Designing an antibody against a helix-turn-helix protein

The target is a helix-turn-helix protein from Anatilimnocola aggregata, or possibly one domain of it. The binder is an antibody Fv, with its heavy and light chains each numbered sequentially.

Target sequence: MSLEDQLRTAIKDSGQPGLAIAKATGVSQPAISRFLSGEDIRFSAASKLAEYFGLELRPVDQKAKKPAPKR

Starting design: VH: QVQLVQSGAEVKKPGASVKVSCRASGYSIRKEPMHWVRQAPGQGLEWMGWSVGISGRTNYTQKFQGRVTLTTDTSINTAYMELSRLRPDDTAVYYCAREDVTENGATFLDPWGQGTLVTVSS VL: QSVLTQPPSASGSPGQSVTISCTGTSNDIRLLDHVSWYQHHPGKAPKLMIYEVSKRASGVPDRFSGSKSGNTASLTVSGLQAEDEADYYCNSHLENDKQVFGGGTKLTVL

Co-folded model of the target and the binder:
């Protein structure tokens, strides 16, 4: 799942009105609406939204693909 | 059980400042605006403003612009209202209230703190 | 301010119904789409009764109801009881994220 898709999913799954998110983050409601419709968003705005939803960038170097073996 | 617990009553002289605290429990003040509303004796409820912890954003009624400062300390889940250059007509009970919102964008205030009486007299 | 106007007082006898109005300016009809109502007993914190025009807050009896028509929102208290004697405030939010309260209505139970 792309970073954009993860962020769009977080916004949609929150059930929060765009106005409430805008009030808390300072990202304009029109910018949020356009982003949810599939348009690009400025990285600074995406960063504010990610912080609001508790999301952060992590390196993909962790090995978590396999179940732990049985002992 | 969301609760808001405010600091105790204060007596101030004209020209001083007051800082009222509002400690939240049962939720984080980080993401939701905290509102401040006052009631002077014999008067109705008067909205003063809101603050939100995550961004530090605020919004004040014009009447209090320049005299009110709303802040948060998310590490102790506490909001503050500071009112400067106090006058006798700032004597009031000051309430904090948590903003909630419906899916249609309607905001409302629930719960409220117990209120803090601030008396300004010479 | 865009003003929410309430009558200063209202009264009724036990068991009757009372309606408290909240009238906005004619230029801001959407102001009333987001009305909430608060009950305020002296010495206590205000209590949310109704939000988004007609939705009852948790624990509020169904004898409290809200509605709107045109530029007026209404709180109706049916089956009036002595404990309903309080001040009642309508409230809404404005497009600039500010809030406004009506002037309040003192409800007396006779």

The target's site takes in the loop Gly15 to Pro17, helical residues from Gly18 to Thr25, the loop residue Gly26, and helical Gln29, Glu51 and Tyr52. Every structure and binding effect described here is predicted by computation, not measured. Each round modifies the running best, initially the starting design, which has no reliably modelled position on the target.

Round 1. Problem: Would you expect heavy Thr102→Tyr, in CDR-H3, to help this binder engage the target? Solution: No, it is predicted to hinder engagement. Tyrosine keeps a hydroxyl and adds an aromatic ring, but neither version docks convincingly, so no contacts explain the loss. Thr102 stays.

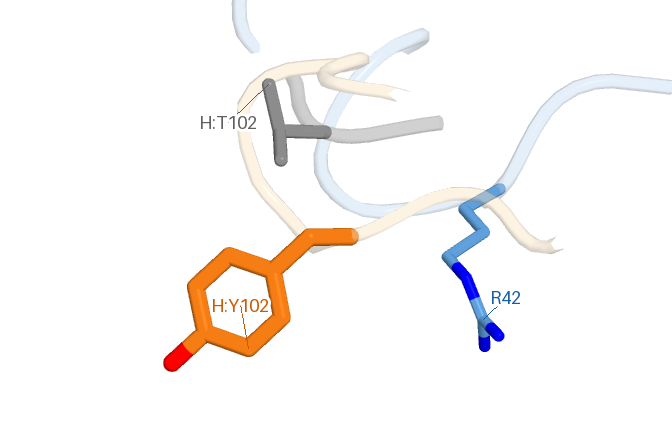
Heavy Thr102→Tyr near target Arg42, with the old binder laid onto the new pose, the old side chain gray, the new one orange and target residues blue. These views use one predicted model apiece and draw its polar contacts as dashes; the text counts only contacts that most of the models share.

Round 2. Problem: Does light Asp97→Ala, in CDR-L3, leave binding intact? Solution: No, it impairs predicted binding. Alanine removes a negative charge, but with the placement uncertain before and after, no lost partner can be identified. The starting design remains the running best.

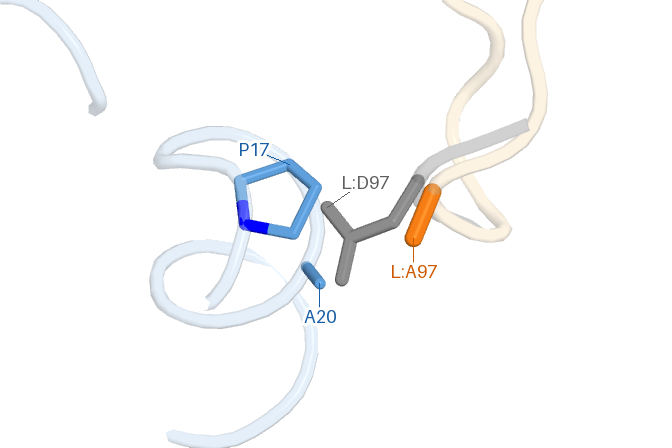
Light Asp97→Ala near target Pro17 and Ala20, with the old binder laid onto the new pose.

Round 3. Problem: I'm planning to introduce heavy Ser55→Trp in CDR-H2. What happens to binding? Solution: Predicted binding decreases. Tryptophan offers much more nonpolar surface than serine, yet the antibody still finds no dependable position, and the cause of the decline is unclear. Ser55 is kept.

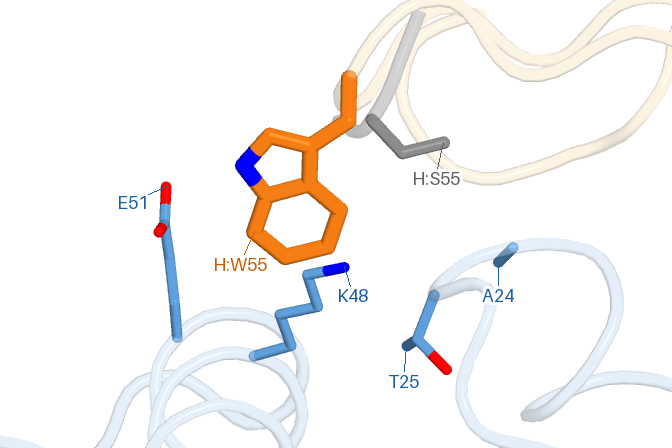
Heavy Ser55→Trp with target Ala24, Thr25, Lys48 and Glu51.

Round 4. Problem: Would you expect heavy Arg57→Phe, also in CDR-H2, to help engagement? Solution: No, the prediction is that it hinders engagement. A flexible, positively charged hydrogen-bond donor becomes a nonpolar ring, though neither model is firm enough to show which property matters. The replacement is dropped.

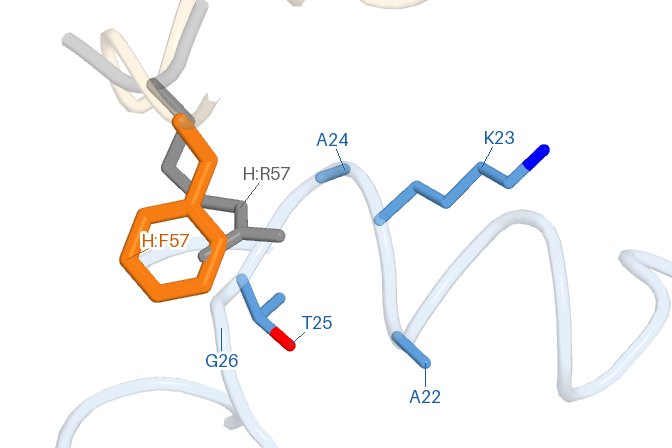
Heavy Arg57→Phe beside target Ala22 through Gly26.

Round 5. Problem: Does heavy Arg57→Gln leave binding intact? Solution: No, computed binding suffers. Glutamine can still donate hydrogen bonds, but it is shorter and uncharged. Since phenylalanine also loses, arginine's reach or charge may matter, although the unsettled poses cannot confirm this. Arg57 stays.

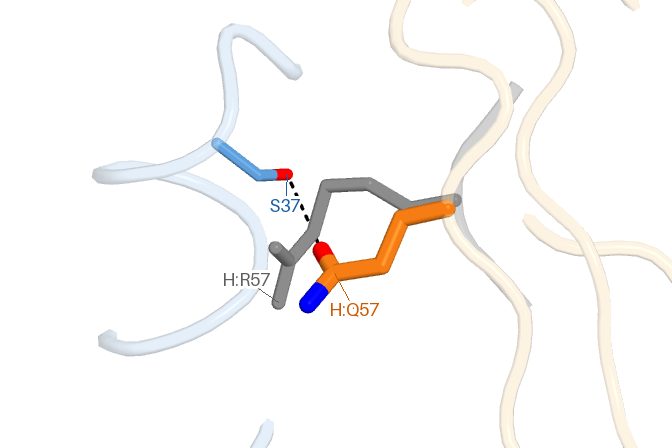
Heavy Arg57→Gln near target Ser37, with the old binder laid onto the new pose.

Round 6. Problem: I'm planning to introduce heavy Thr102→Val. What happens to binding? Solution: It is predicted to decrease. Valine nearly matches threonine's shape but lacks its hydroxyl. Tyrosine has one and also loses, so a hydroxyl alone seems insufficient. There are again no trustworthy contacts to consult, and the running best is unchanged.

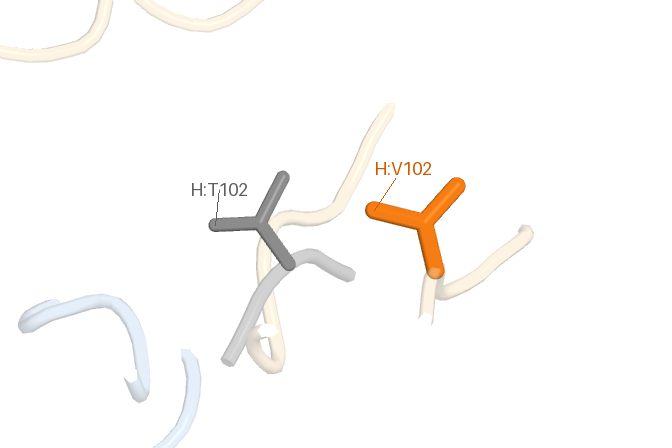
Heavy Thr102→Val, with the old binder laid onto the new pose and no target residue close enough to draw.

Round 7. Problem: Would you expect heavy Gly105→Asp, in CDR-H3, to help engagement? Solution: Yes, the model says it should help. With glycine there is no reliable pose; with aspartate one emerges. Asp105 rests against target Leu19 and hydrogen-bonds to its backbone and to target Gln29. Leu19 lies near the start of a helix, where exposed backbone NH groups suit a carboxylate, which plausibly anchors the loop. This becomes the running best.

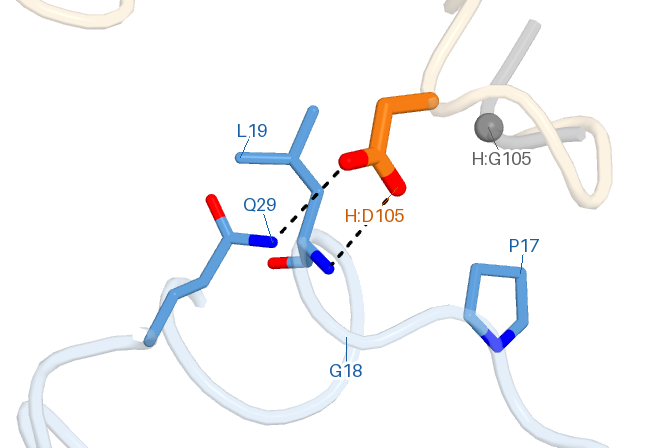
Heavy Gly105→Asp with target Pro17, Gly18, Leu19 and Gln29.

Round 8. Problem: Do heavy Pro33→Trp in CDR-H1 and heavy Trp50→Glu in CDR-H2 together leave binding intact? Solution: No, they severely impair predicted binding. Both original residues lie against target Lys23, and the variant no longer docks convincingly. Glutamate could complement the lysine's charge, but gives up a broad surface for its hydrocarbon stem, while tryptophan at 33 may crowd it. Either could be responsible, and both are dropped.

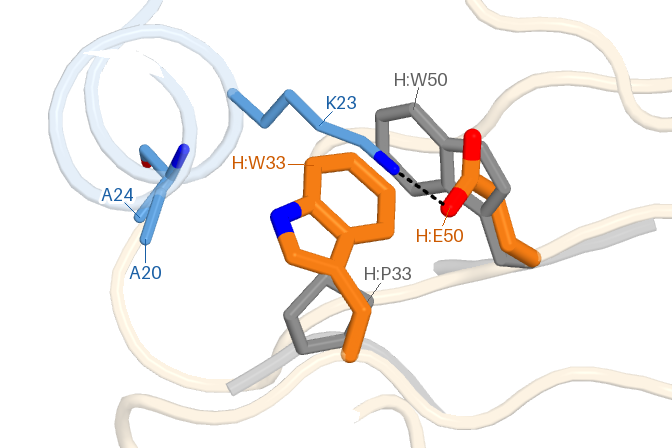
Heavy Pro33→Trp and Trp50→Glu with target Ala20, Lys23 and Ala24.

Round 9. Problem: I'm planning to introduce heavy Lys31→Leu in CDR-H1 with heavy Trp50→Tyr. What happens to binding? Solution: Predicted binding falls sharply. Heavy Lys31 lies along target Tyr52 and hydrogen-bonds to its backbone, a bond leucine's side chain cannot make. Tyrosine at 50 would offer target Lys23 a smaller ring than tryptophan does. The pose becomes unreliable, the two effects cannot be separated, and neither replacement is kept.

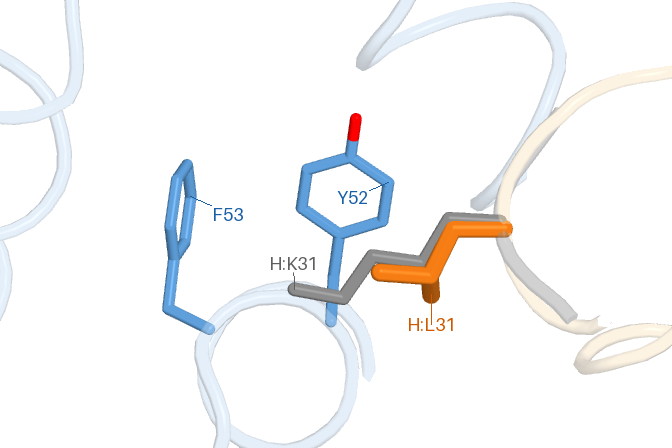
Heavy Lys31→Leu near target Tyr52 and Phe53, with the variant laid onto the earlier design's pose.

Round 10. Problem: Would you expect heavy Lys31→Leu with heavy Ile54→Thr, in CDR-H2, to help engagement? Solution: No, the pair is expected to hinder it greatly. Heavy Ile54 nestles against target Ala24 and Tyr52, a nonpolar patch that probably suits the smaller, polar threonine less well. With Lys31 also gone, both residues touching Tyr52 are altered, and no secure pose remains. Leu31 now appears in two losing variants, but never alone. The round 7 design stays.

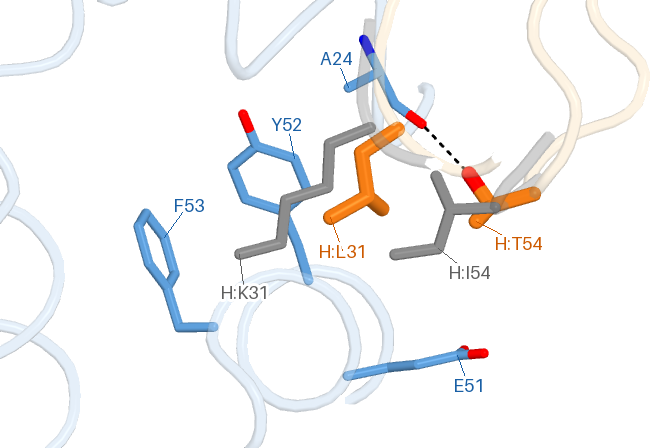
Heavy Lys31→Leu and Ile54→Thr with target Ala24, Glu51, Tyr52 and Phe53.

Round 11. Problem: Do heavy Glu32→Lys in CDR-H1, heavy Glu103→Gln in CDR-H3 and light His93→Asp in CDR-L3 leave binding intact? Solution: Yes, and they greatly improve it in the prediction. Heavy Glu103 only grazes target Pro17, whereas Gln103 hydrogen-bonds to the backbone of target Gly15, perhaps because its amide can donate to a carbonyl. Heavy position 32 makes no lasting contact either way, and light position 93 loses a faint touch on target Leu19. The new bond is suggestive, but the charge changes may also contribute. All three enter the running best.

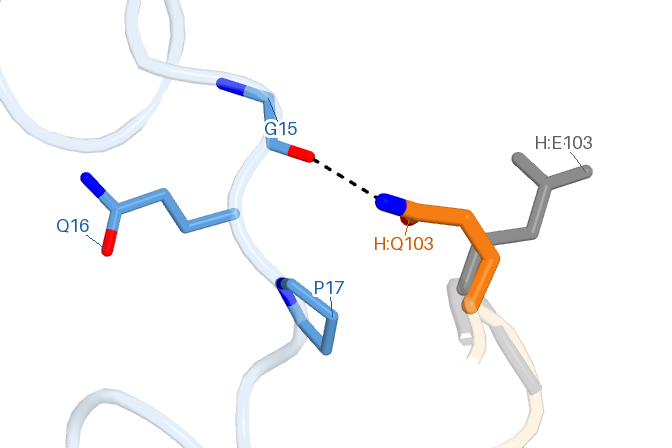
Heavy Glu103→Gln with target Gly15, Gln16 and Pro17.

Round 12. Problem: I'm planning to introduce heavy Arg30→Asn in CDR-H1, along with heavy Arg57→His and heavy Asp105→Glu. What happens to binding? Solution: Computed binding decreases. Position 30 loses marginal contacts with target Glu51 and Arg71. His57 still meets target Gly26 but lacks arginine's hydrogen bond to the target Lys23 backbone. Glu105 keeps aspartate's contacts and adds a bond to the target Gly18 backbone. Elsewhere, heavy Ser55 gains contact with target Thr25, while heavy Val101 loses contact with target Leu19. The losses apparently outweigh the gains, though no single replacement can be blamed. None is kept.

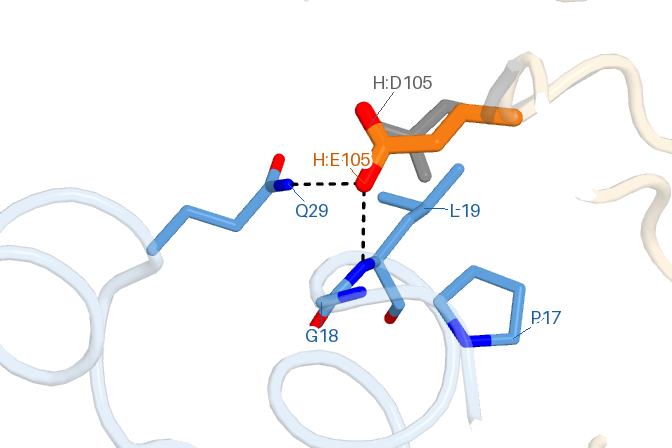
Heavy Asp105→Glu with target Pro17, Gly18, Leu19 and Gln29.

Round 13. Problem: Would you expect heavy Arg57→Ser with light Asp97→Glu to help engagement? Solution: No, by prediction they should hinder it. Serine only brushes target Lys23 and Gly26, losing arginine's backbone bond, although heavy Ser55 again reaches target Thr25. Light position 97 sits against Lys23 with either acid. The lost bond is the likelier cause, in keeping with the other replacements at 57, but it is not tested alone here. The round 11 design stays.

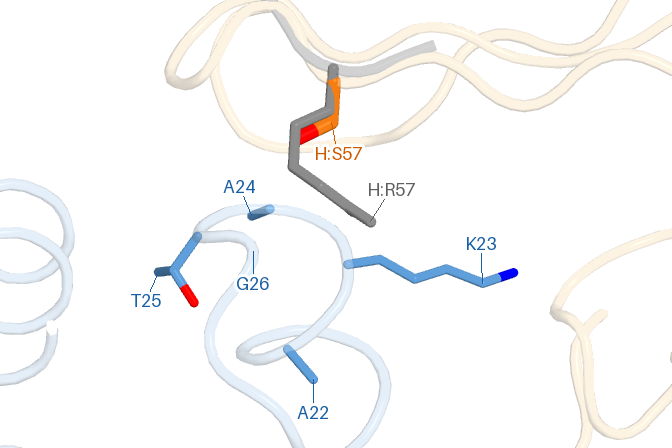
Heavy Arg57→Ser beside target Ala22 through Gly26.

Round 14. Problem: Does heavy Asp105→Phe leave binding intact? Solution: No, predicted binding is badly impaired. Aspartate touches target Leu19 and bonds to its backbone and to target Gln29; with phenylalanine the docking becomes uncertain. A ring might seem a good partner for leucine, but it cannot make those bonds and may be too bulky. This spot appears to need a polar acceptor, and Asp105 is retained.

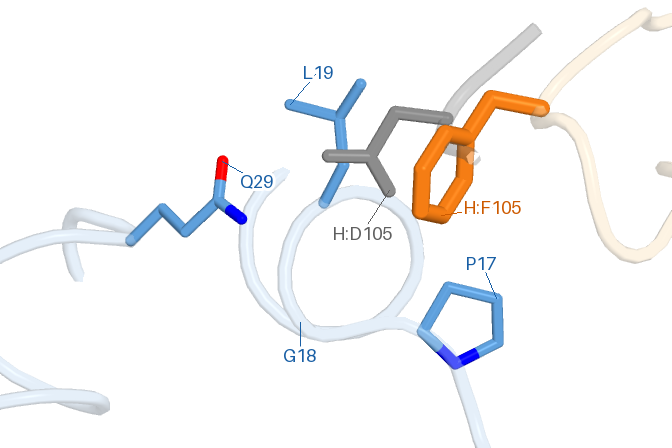
Heavy Asp105→Phe with target Pro17, Gly18, Leu19 and Gln29.

Round 15. Problem: I'm planning to introduce heavy Thr107→Val in CDR-H3 with light Asp97→Glu. What happens to binding? Solution: Predicted binding increases. Heavy position 107 skims target Leu19 and Lys23 both before and after, and light position 97 stays against Lys23, so the contacts do not explain the gain. Valine may suit the nonpolar surroundings, or glutamate may bring its charge nearer the lysine. Glu97 also appears in the losing round 13, so neither earns the credit alone. Both join the running best.

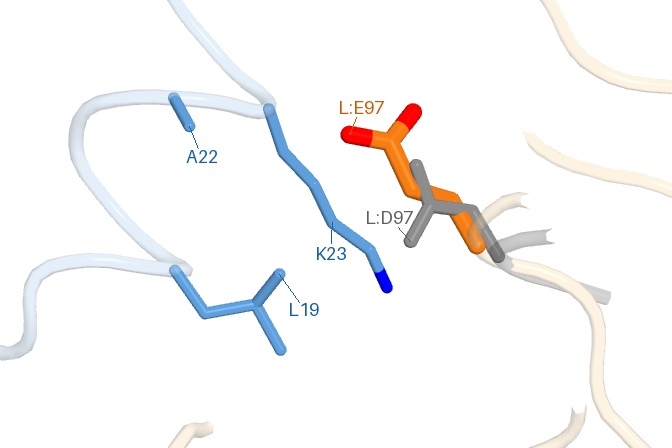
Light Asp97→Glu with target Leu19, Ala22 and Lys23.

Round 16. Problem: Would you expect heavy Pro33→Leu to help engagement? Solution: Yes, it is predicted to help. Proline touches target Lys23; leucine keeps that contact and extends to target Ala24, probably filling nonpolar space beside the helix. The tryptophan of round 8 may have been too large, although that variant also lost heavy Trp50. Leu33 is carried forward.

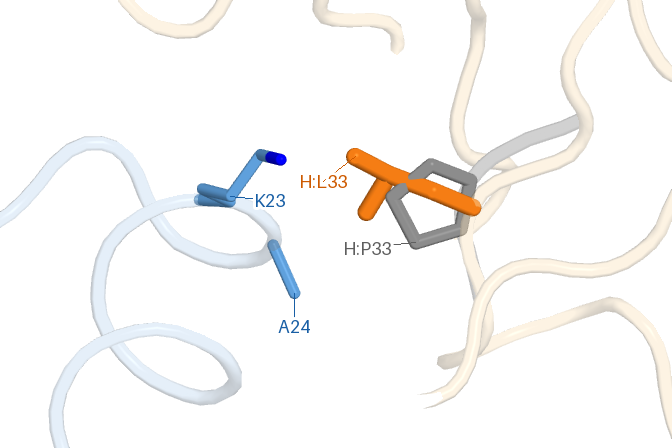
Heavy Pro33→Leu with target Lys23 and Ala24.

The round 16 design is the best overall, with a confidently modelled interface and far better predicted binding than the start. It carries heavy Glu32→Lys, Pro33→Leu, Glu103→Gln, Gly105→Asp and Thr107→Val, plus light His93→Asp and Asp97→Glu.

Final design: VH: QVQLVQSGAEVKKPGASVKVSCRASGYSIRKKLMHWVRQAPGQGLEWMGWSVGISGRTNYTQKFQGRVTLTTDTSINTAYMELSRLRPDDTAVYYCAREDVTQNDAVFLDPWGQGTLVTVSS VL: QSVLTQPPSASGSPGQSVTISCTGTSNDIRLLDHVSWYQHHPGKAPKLMIYEVSKRASGVPDRFSGSKSGNTASLTVSGLQAEDEADYYCNSDLENEKQVFGGGTKLTVL

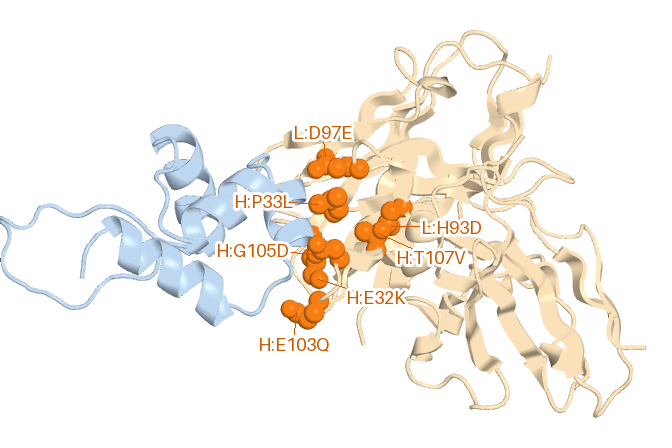
The whole final complex, with the target pale blue, the binder pale orange and side chains that differ from the start as orange spheres.

What does this target want from a binder? The predictions favor a hydrogen-bond acceptor at heavy 105, best supported as aspartate, facing the target's Leu19 backbone and Gln29. Nearby, heavy Val101 covers target Pro17, Leu19 and Ala20, and the amide of heavy Gln103 reaches the target Gly15 backbone.

Around target Lys23, they favor both nonpolar and acidic neighbors: heavy Leu33 and Trp50 lie against it, heavy Glu99 forms a salt bridge, and light Glu97 sits alongside. Target Ala24 takes aliphatic side chains from heavy Leu33, Val52 and Ile54, with heavy Ser55 bonding to its backbone. Long, basic residues complete the modelled interface: heavy Arg57 bonds to the target Lys23 backbone, heavy Lys31 bonds to the target Tyr52 backbone, and heavy Arg30 pairs with target Glu51.

The predictions argue against phenylalanine at heavy 105 and against giving up heavy Arg57. They also discourage the paired replacements tried at heavy Lys31, Trp50 and Ile54, and aromatic bulk at heavy 33, though those effects are not isolated. Tyrosine or valine at heavy 102, tryptophan at heavy 55 and alanine at light 97 are disfavored too, on the weaker evidence of designs without a settled pose.